# Mutational analysis of a minibinder against a bacterial ribosomal subunit interface protein

The target, a bacterial ribosomal subunit interface protein or possibly one domain of it, has the sequence: MQIQINSDRNIQADERLAEFVRETLQNKLSRFADHVTRIEVHLSDENGHTKHDGNDKRCLLEARPEGMEPIAITEHAATVGQAVSGAADKMQRKLSSAIGKLRDKHTRAGSPDFSEPEAADPVDEVS

The starting design is a 76-residue minibinder: SLMRMARELRAELRRPGLEDLARDVERVMRMMKADPSAAMRQKYLEMLFAISEVGQEKVAAQRAARAAGLGPPNNQ

A model of the two together, with the target as the first chain:
Amino acid sequence: MQIQINSDRNIQADERLAEFVRETLQNKLSRFADHVTRIEVHLSDENGHTKHDGNDKRCLLEARPEGMEPIAITEHAATVGQAVSGAADKMQRKLSSAIGKLRDKHTRAGSPDFSEPEAADPVDEVS
Amino acid sequence: SLMRMARELRAELRRPGLEDLARDVERVMRMMKADPSAAMRQKYLEMLFAISEVGQEKVAAQRAARAAGLGPPNNQ
């Protein structure tokens, strides 16, 4: 899975930041590698009134899953690390949901149990 | 690898004013050795990067003060 990292001038995209981003996205998103070959990461430091609530760092993730609509998410946090981790969590949920819907179509045709979204369907197992 | 990242970060933090951060990295390294489970890997990664972020802020503040002529005398 390819990870492209872009940052503004207030966030230096050095080797350590790049390694952190790649490892975080691999730890949380690598199971989607069959559908997602590239993720774009955009990091910024807003340096403004967001400083009062402590969430002045921003991470935007964009994924283009094969055969699906592009998914983009944004996370704000007090630190770059928190923004990246939170954005990865949001992307994980979005990809799980989108891919789970595709698997539900195929799974319902062939199997009685059950993809990631099975938790949303507890009563069907009795019927 | 996380351990390589930790070692490199620790080496960068072995400078005046940052020794507490280097000790924090060593603490995370001991935690990683005590519990190397995959479930903990992301937590260690986040801890190491948080320490790195604080270190980078301190270095940037030192450089900005020096460039503006406001900094204390440099330690060798």
């Amino acid at each position: 899975m390819q990870i492209q990292i872009n940052s503004d001038r207030n966030i230096q995209a050095d080797e350590r930041l790049a390694e952190f981003v790649r490892e975080t996205l691999q730890n949380k998103l690598s199971r989607f590698a069959d559908h997602v070959t590239r993720i774009e990461v955009h990091l910024s430091d807003e340096n403004g009134h967001t400083k009062h609530d402590g969430n002045d760092k921003r991470c935007l993730l964009e994924a283009r899953p094969e055969g699906m609509e592009p998914i983009a998410i944004t996370e704000h946090a007090a630190t770059v690390g928190q923004a990246v981790s939170g954005a990865a969590d949001k992307m994980q949920r979005k990809l799980s949901s989108a891919i789970g819907k595709l698997r539900d179509k195929h799974t319902r045709a062939g199997s009685p149990d059950f993809s990631e979204p099975e938790a949303a369907d507890p009563v069907d197992e009795v019927s | 690898s996380l351990m390589r990242m930790a070692r490199e970060l620790r080496a960068e933090l072995r400078r005046p004013g940052l020794e507490d951060l280097a000790r924090d990295v060593e603490r995370v390294m001991r935690m990683m050795k005590a519990d190397p489970s995959a479930a903990m890997r992301q937590k260690y990664l986040e801890m190491l990067f948080a320490i790195s972020e604080v270190g980078q802020e301190k270095v940037a503040a030192q450089r900005a003060a020096r460039a503006a002529g406001l900094g204390p005398p440099n330690n060798q």

The site on the target comprises a helical face running from Arg16 to Lys28, a helical patch at Val80, Gly81 and Ser85, and the loop residues Gln12, Asp14 and Thr79. The starting binder meets it mainly with its third helix, while its first helix reaches the target's Arg16.

All structures and binding outcomes described here are computed predictions, not measurements. Each trial mutates the template, meaning the best design so far, and is compared with it. Mutated residues always belong to the binder.

## Trial 1: Asp12, Tyr52 and Glu63

On a first look, aspartate in place of Glu12, tyrosine in place of Ser52 and glutamate in place of Arg63 seem to help predicted binding. Asp12, on the first helix, keeps the salt bridge to the target's Arg16, and position 63 makes no lasting contact in either form.

On the third helix, Ser52 hydrogen-bonds to the target's Arg16, whereas Tyr52 hydrogen-bonds to Asp14 and rests against Arg16, Leu17 and Phe20. The binder's Met5 and Leu48 also gain contact with that phenylalanine, although Gln42 leaves the target's Thr24. A ring with a polar tip plausibly suits this border between oily and charged surface, but no mutation is isolated. All three enter the template.

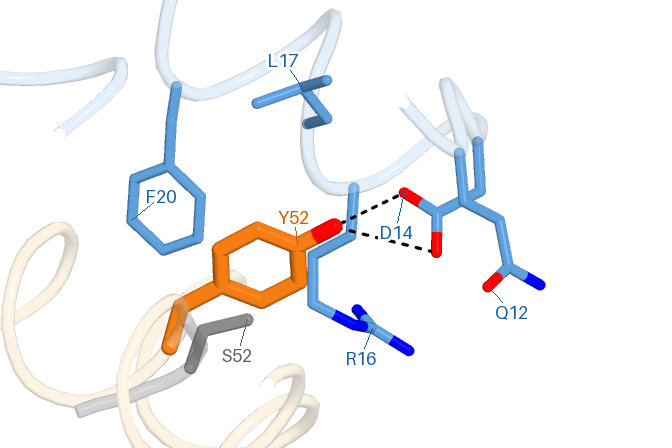
Tyrosine in place of Ser52 near the target's Asp14, Arg16, Leu17 and Phe20, with the old side chain gray, the new one orange and the target blue. Dashes in these pictures mark polar contacts in a single prediction; the text goes by what most predictions agree on, which may be fewer bonds.

## Trial 2: Trp41, Ala45 and Trp52

Modeled here are tryptophan in place of Arg41, alanine in place of Leu45 and tryptophan in place of Tyr52, which appear to impair binding severely. No reliable complex emerges. In the template, Arg41 pairs with the target's Glu23, and Leu45 lies across Phe20, Glu23 and Thr24. Removing that charge, shortening the leucine or enlarging the ring at 52 could each be responsible.

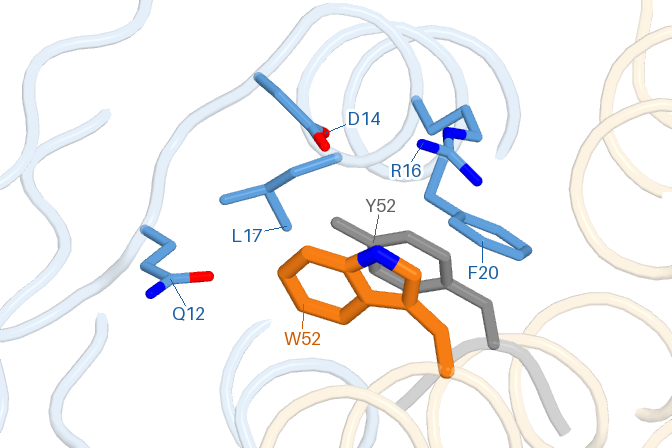
Tryptophan in place of Tyr52 near the target's Asp14, Arg16, Leu17 and Phe20.

## Trial 3: Gln12 and Asn52

The binder bearing glutamine in place of Asp12 and asparagine in place of Tyr52 is predicted to bind about as well as the template. Both new amides hydrogen-bond to the target's Arg16, while the salt bridge from position 12 and the ring's contacts with Asp14, Leu17 and Phe20 disappear. The binder's Gln42 regains the target's Thr24, which may compensate. Neither the acid nor the ring seems indispensable, but the template stays unchanged.

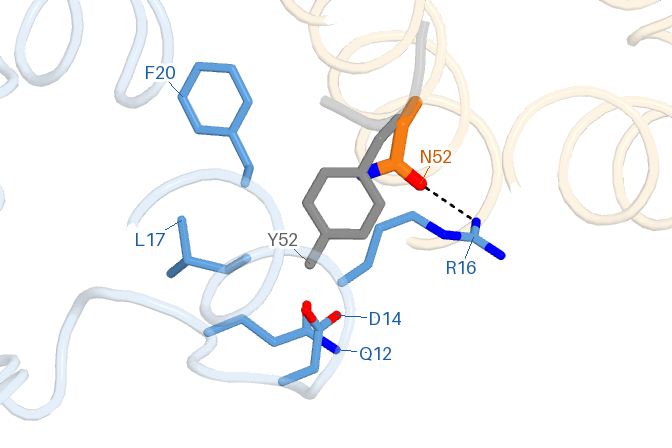
Asparagine in place of Tyr52 near the target's Asp14, Arg16, Leu17 and Phe20.

## Trial 4: Arg46 and Trp52

The mutant with arginine in place of Glu46 and tryptophan in place of Tyr52 looks like a large step backward in the prediction. Its position on the target is unresolved. Glu46, on the third helix, only grazes the target's Lys28 and Ser85, but an arginine there could be repelled by the lysine. Tryptophan at 52 has now accompanied two large losses, which suggests, without proving, that it is too bulky.

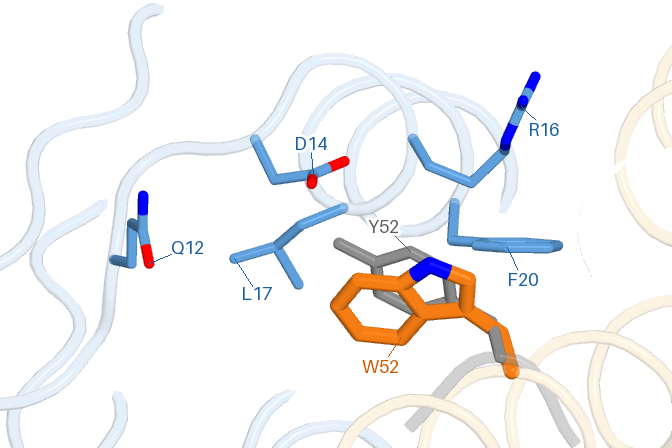
Tryptophan in place of Tyr52 beside the target's Arg16, Leu17 and Phe20.

## Trial 5: Glu45, Asp46 and Leu53

At first sight, glutamate in place of Leu45, aspartate in place of Glu46 and leucine in place of Glu53 greatly hurt predicted binding. The complex cannot be modeled with confidence. Glu45 would put an acid against the target's Phe20 and Glu23, while Asp46 shortens a marginal contact. Glu53, further along the third helix, hydrogen-bonds to the target's backbone at Val80 and Gly81, which a leucine side chain cannot do.

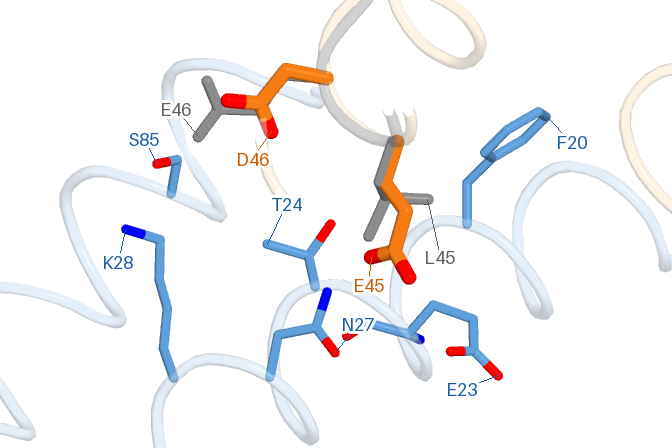
Glutamate in place of Leu45 and aspartate in place of Glu46, laid onto the template's pose near the target's Phe20, Glu23 and Lys28.

## Trial 6: Leu8, Lys41 and Phe45

This model combines leucine in place of Glu8, lysine in place of Arg41 and phenylalanine in place of Leu45, and it appears to bind less well. Leu8, on the first helix, leans on the target's Arg16 where Glu8 forms a salt bridge. Lys41 keeps a positive charge yet loses the target's Glu23, perhaps for want of arginine's reach. Phe45 touches the same residues as leucine, so the lost charge pairs are the more apparent cost.

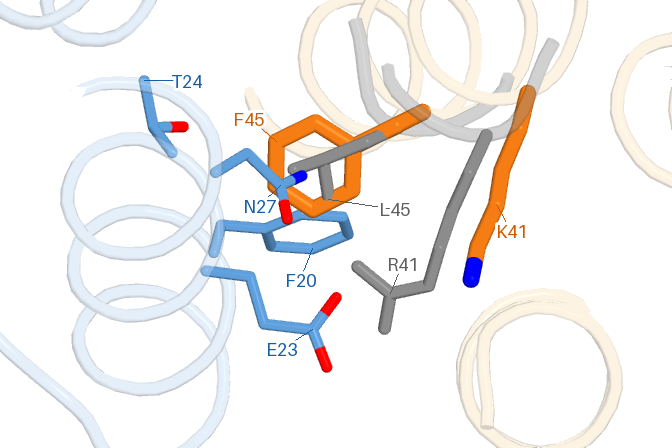
Phenylalanine in place of Leu45 and lysine in place of Arg41 near the target's Phe20, Glu23, Thr24 and Asn27.

## Trial 7: Leu12 and Arg48

With leucine in place of Asp12 and arginine in place of Leu48, the binder is expected to hold the target far less well than the template does. Position 12 loses its bridge to the target's Arg16, and position 48, on the third helix, loses its packing against Phe20. The binder's Arg4 also parts from the target's Glu19. Each mutation seems to mismatch its surroundings, offering a hydrocarbon to a charge or a charge to an aromatic ring.

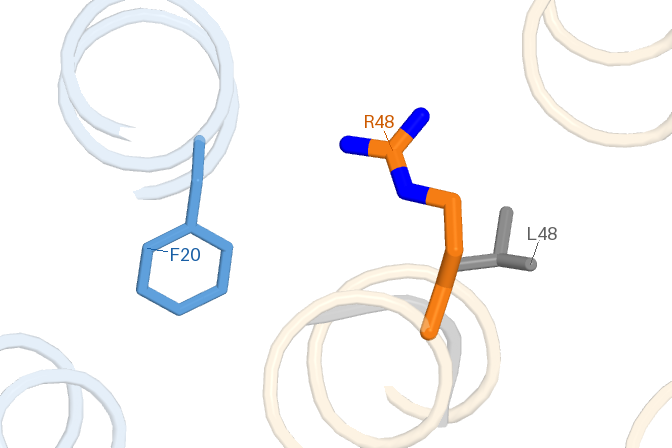
Arginine in place of Leu48 near the target's Phe20.

## Trial 8: Lys12, Glu41 and Phe56

The mutant with lysine in place of Asp12, glutamate in place of Arg41 and phenylalanine in place of Gln56 looks like a major predicted setback. Lys12 sets a positive charge beside the target's Arg16, and Glu41 abandons Glu23 and merely brushes Asn27. Phe56, on the third helix, gains packing against the target's Gln12, and the binder's Glu46 pairs with Lys28, but the two charge reversals probably outweigh these gains.

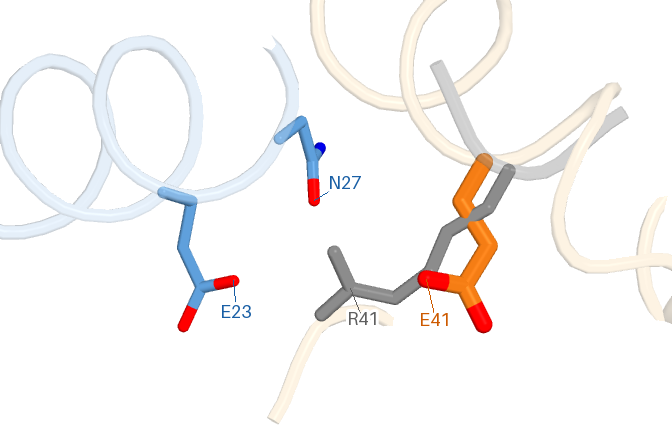
Glutamate in place of Arg41 near the target's Glu23 and Asn27.

## Trial 9: Asn5, Tyr8 and Gln49

An initial reading of asparagine in place of Met5, tyrosine in place of Glu8 and glutamine in place of Phe49 suggests much weaker predicted binding. No dependable arrangement is found. In the template, Phe49 projects from the third helix onto the target's Leu17, Phe20, Val21 and Gly81, while Met5 covers Glu19, Phe20 and Glu23 from the first helix. Amides would be poor substitutes for this nonpolar packing, and Tyr8 cannot keep the salt bridge to the target's Arg16.

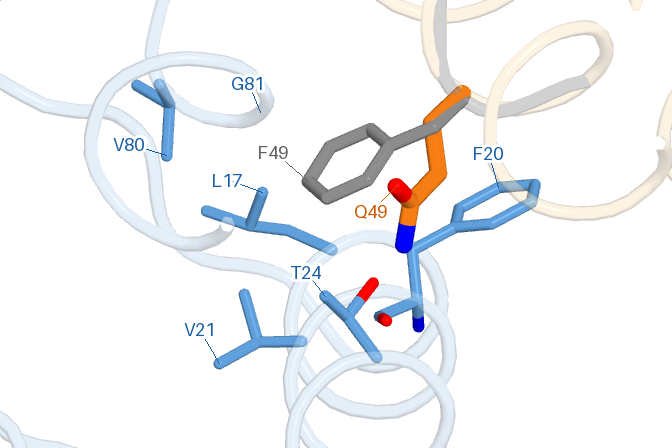
Glutamine in place of Phe49, laid onto the template's pose near the target's Leu17, Phe20, Val21 and Gly81.

## Trial 10: Thr46 and Leu49

Here the model carries threonine in place of Glu46 and leucine in place of Phe49, and binding appears greatly impaired. Thr46 gives up only slight contacts. Leu49 retains the target's Phe20 and Gly81 but no longer reaches Leu17 or Val21, and the binder's Tyr52 also slips off Phe20. Although two residues change, the contacts suggest that position 49 needs size and shape as well as hydrophobicity.

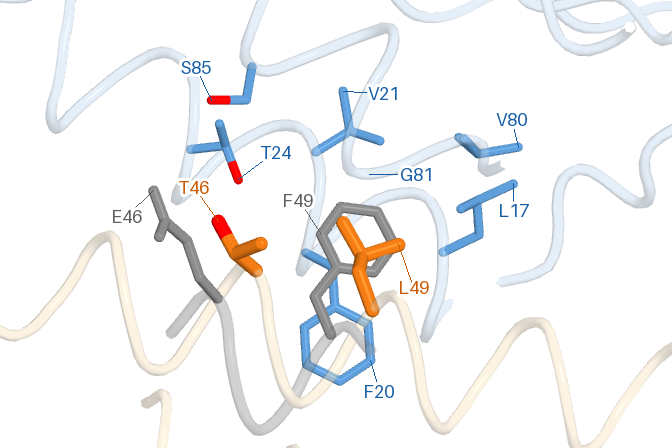
Leucine in place of Phe49 and threonine in place of Glu46 near the target's Leu17, Phe20, Val21 and Ser85.

## Trial 11: Pro5, Gln46 and Ala49

The binder bearing proline in place of Met5, glutamine in place of Glu46 and alanine in place of Phe49 is predicted to bind far worse than the template. Its placement is uncertain. Alanine would leave the hydrophobic patch around the target's Phe20 largely unfilled, and proline may distort the first helix. Gln46 seems the mildest of these mutations.

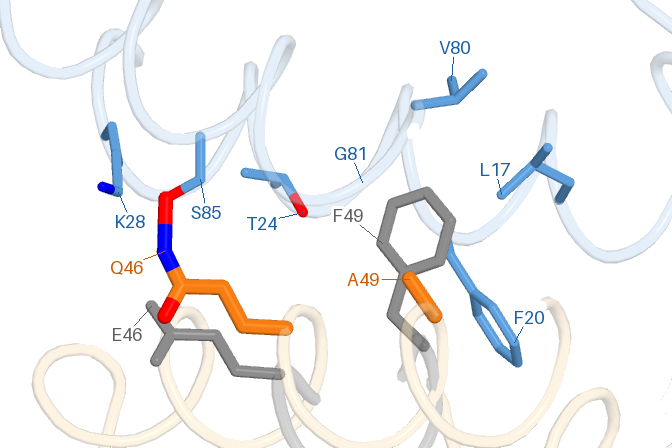
Alanine in place of Phe49 and glutamine in place of Glu46 near the target's Leu17, Phe20, Lys28 and Gly81.

## Trial 12: Gln12 and Asn56

The mutant with glutamine in place of Asp12 and asparagine in place of Gln56 looks like a step backward in predicted binding. The salt bridge to the target's Arg16 again becomes a hydrogen bond, while position 56 exchanges a faint contact with the target's Asp14 for one with its Gln12. The lost charge may matter, but the same glutamine is tolerated alongside Asn52 in trial 3, so any cost seems to depend on context.

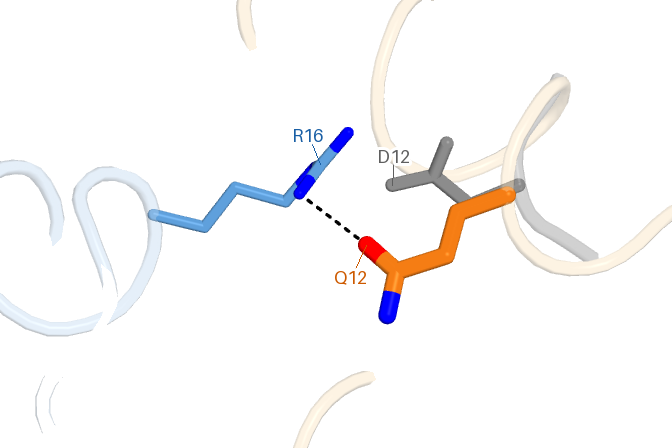
Glutamine in place of Asp12 near the target's Arg16.

## Trial 13: Ile5 and Lys49

On first inspection, isoleucine in place of Met5 and lysine in place of Phe49 seem very damaging to predicted binding. The model settles on no credible complex. Isoleucine at least preserves nonpolar character, whereas lysine would bring a charge among the target's Leu17, Phe20 and Val21. Every replacement of Phe49 accompanies a large loss, though none is tested alone.

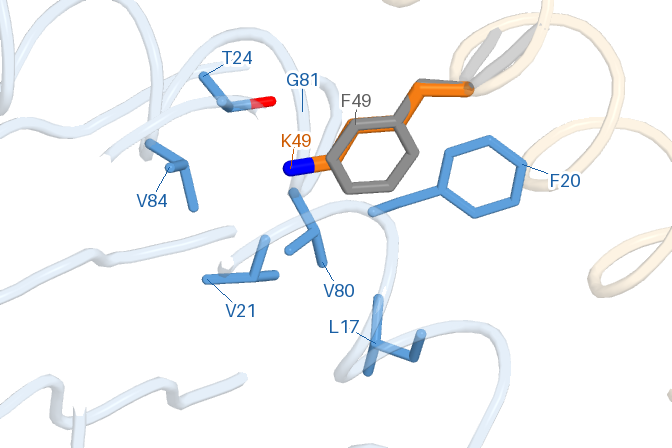
Lysine in place of Phe49, laid onto the template's pose near the target's Leu17, Phe20, Val21 and Val80.

## Trial 14: Asp8, Glu12 and Lys48

Modeled in this case are aspartate in place of Glu8, glutamate in place of Asp12 and lysine in place of Leu48, which appear to weaken binding drastically. No trustworthy structure results. Both acids facing the target's Arg16 keep their charge, and Glu12 already bridges to it in the starting design. Suspicion therefore falls on Lys48, which, like arginine earlier, replaces a nonpolar partner of the target's Phe20.

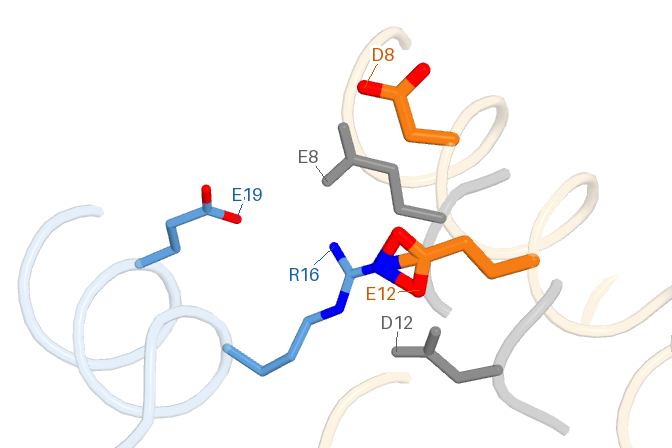
Aspartate in place of Glu8 and glutamate in place of Asp12 near the target's Arg16 and Glu19.

## Trial 15: Asp8, Gln12 and Gln45

With aspartate in place of Glu8, glutamine in place of Asp12 and glutamine in place of Leu45, the binder is expected to attach far more weakly than the template. Its binding mode is undetermined. Shortening one acid and neutralizing the other may loosen the hold on the target's Arg16, while a long polar side chain may sit poorly over Phe20 and Thr24.

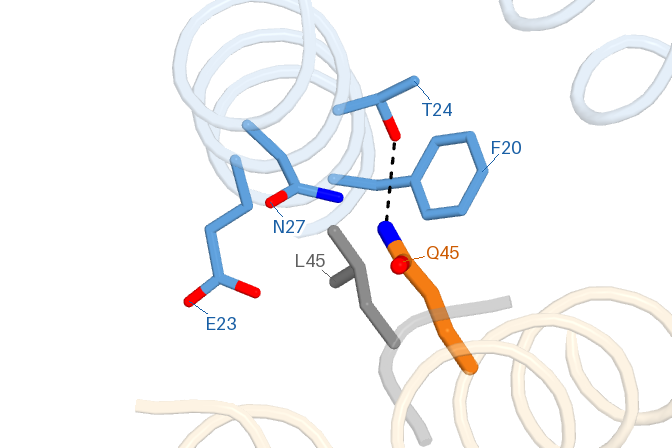
Glutamine in place of Leu45 near the target's Phe20, Glu23, Thr24 and Asn27.

## Trial 16: Asp8 and Glu16

The mutant with aspartate in place of Glu8 and glutamate in place of Pro16 looks like a predicted improvement. Asp8 rests against the target's Arg16 without the former salt bridge and remains near the like-charged Glu19. The binder's position 16 has no persistent target contact before or after. The contacts do not explain the gain, although removing a proline might steady the first helix. Both mutations enter the template, and Asp8 alone is unlikely to account for the two preceding losses.

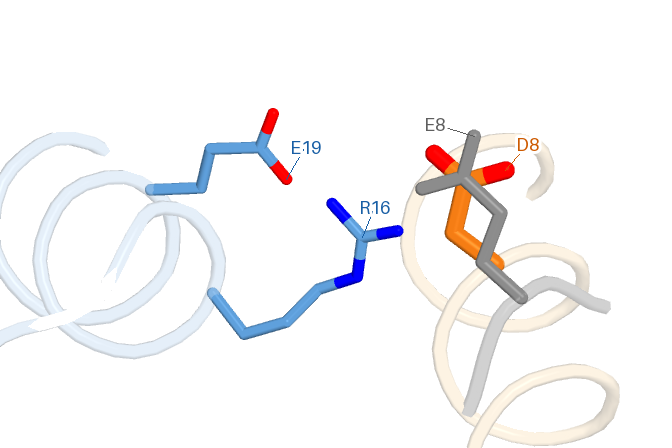
Aspartate in place of Glu8 near the target's Arg16 and Glu19.

## Trial 17: Lys30 and Lys40

At first glance, lysine in place of Arg30 and lysine in place of Met40 seem to hurt predicted binding. These positions, on the second and third helices respectively, have no stable contact with the target in either design. The interface offers no explanation, and the effect may act through the binder's own fold.

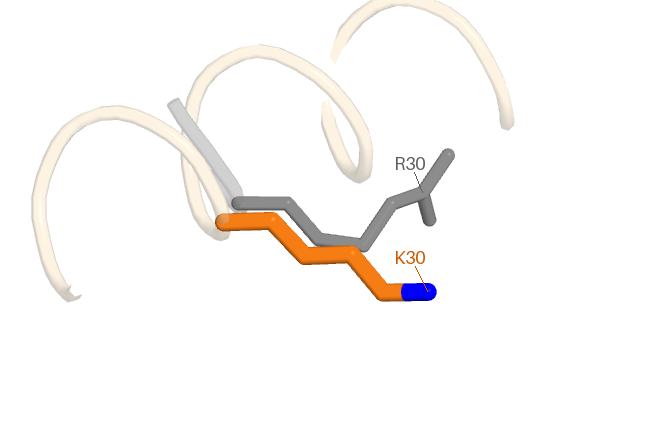
Lysine in place of Arg30, with no target residue close enough to be drawn.

## Trial 18: Gln24, Thr45 and Arg62

This model contains glutamine in place of Asp24, threonine in place of Leu45 and arginine in place of Gln62, and binding appears enhanced. The binder's positions 24 and 62 make no regular target contact in either form. Thr45 relinquishes the target's Phe20 and Thr24, stays against Glu23, and hydrogen-bonds to Asn27, which loses its hydrogen bond with the binder's Gln42. A short hydroxyl side chain may suit this polar edge, so the earlier losses involving position 45 need not reflect a requirement for leucine. All three mutations are kept, with the credit unresolved.

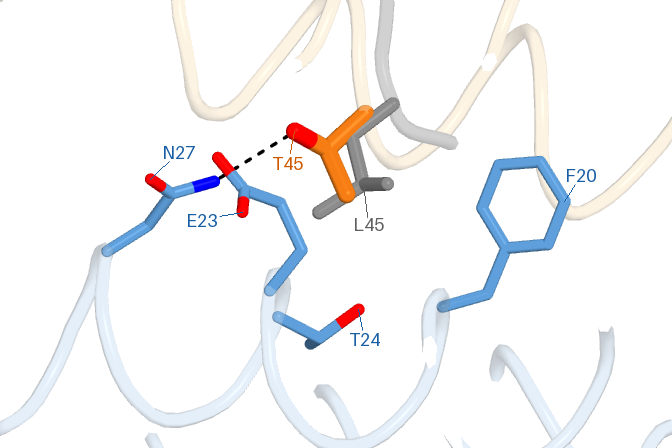
Threonine in place of Leu45 near the target's Phe20, Glu23, Thr24 and Asn27.

## The final design and the demands of the target

The best design overall comes from trial 18: SLMRMARDLRADLRREGLEDLARQVERVMRMMKADPSAAMRQKYTEMLFAIYEVGQEKVAAREAARAAGLGPPNNQ

It carries Asp8, Asp12, Glu16, Gln24, Thr45, Tyr52, Arg62 and Glu63. It is predicted to bind far better than the starting design, through a confidently modeled interface.

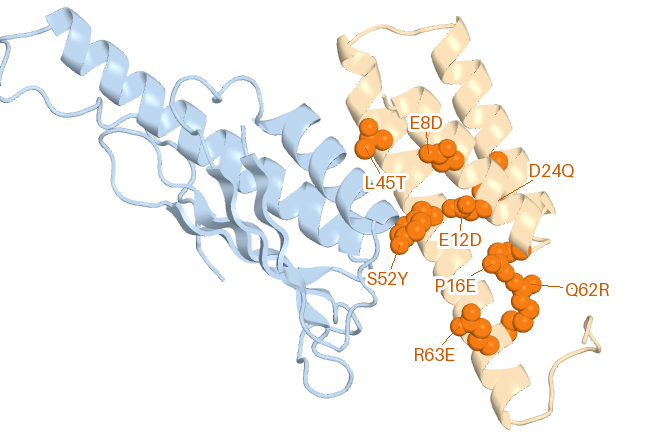
The final complex, with the target pale blue, the binder pale orange and the side chains that differ from the start as orange spheres.

The predictions favor a nonpolar center built around the target's Phe20. The binder's Phe49 covers that ring together with Leu17, Val21, Val80 and Gly81, supported by Met5, Leu9 and Leu48. At position 52, tyrosine adds packing and a hydrogen bond to the target's Asp14, although asparagine is tolerated in one combination.

Around this center, the predictions favor complementary charges. In the final model, the binder's Asp8 and Asp12 both form salt bridges with the target's Arg16, and its Arg4, Arg41 and Glu46 pair with the target's Glu19, Glu23 and Lys28, respectively. Hydrogen bonds run from the binder's Thr45 to the target's Asn27, and from its Glu53 to the backbone of Val80 and Gly81.

Since mutations are always tested in combination, the cautions are inferences. The predictions disfavor a smaller or polar residue at binder position 49, a positive charge at 48, tryptophan at 52, leucine or lysine at 12, and the loss of arginine at 41.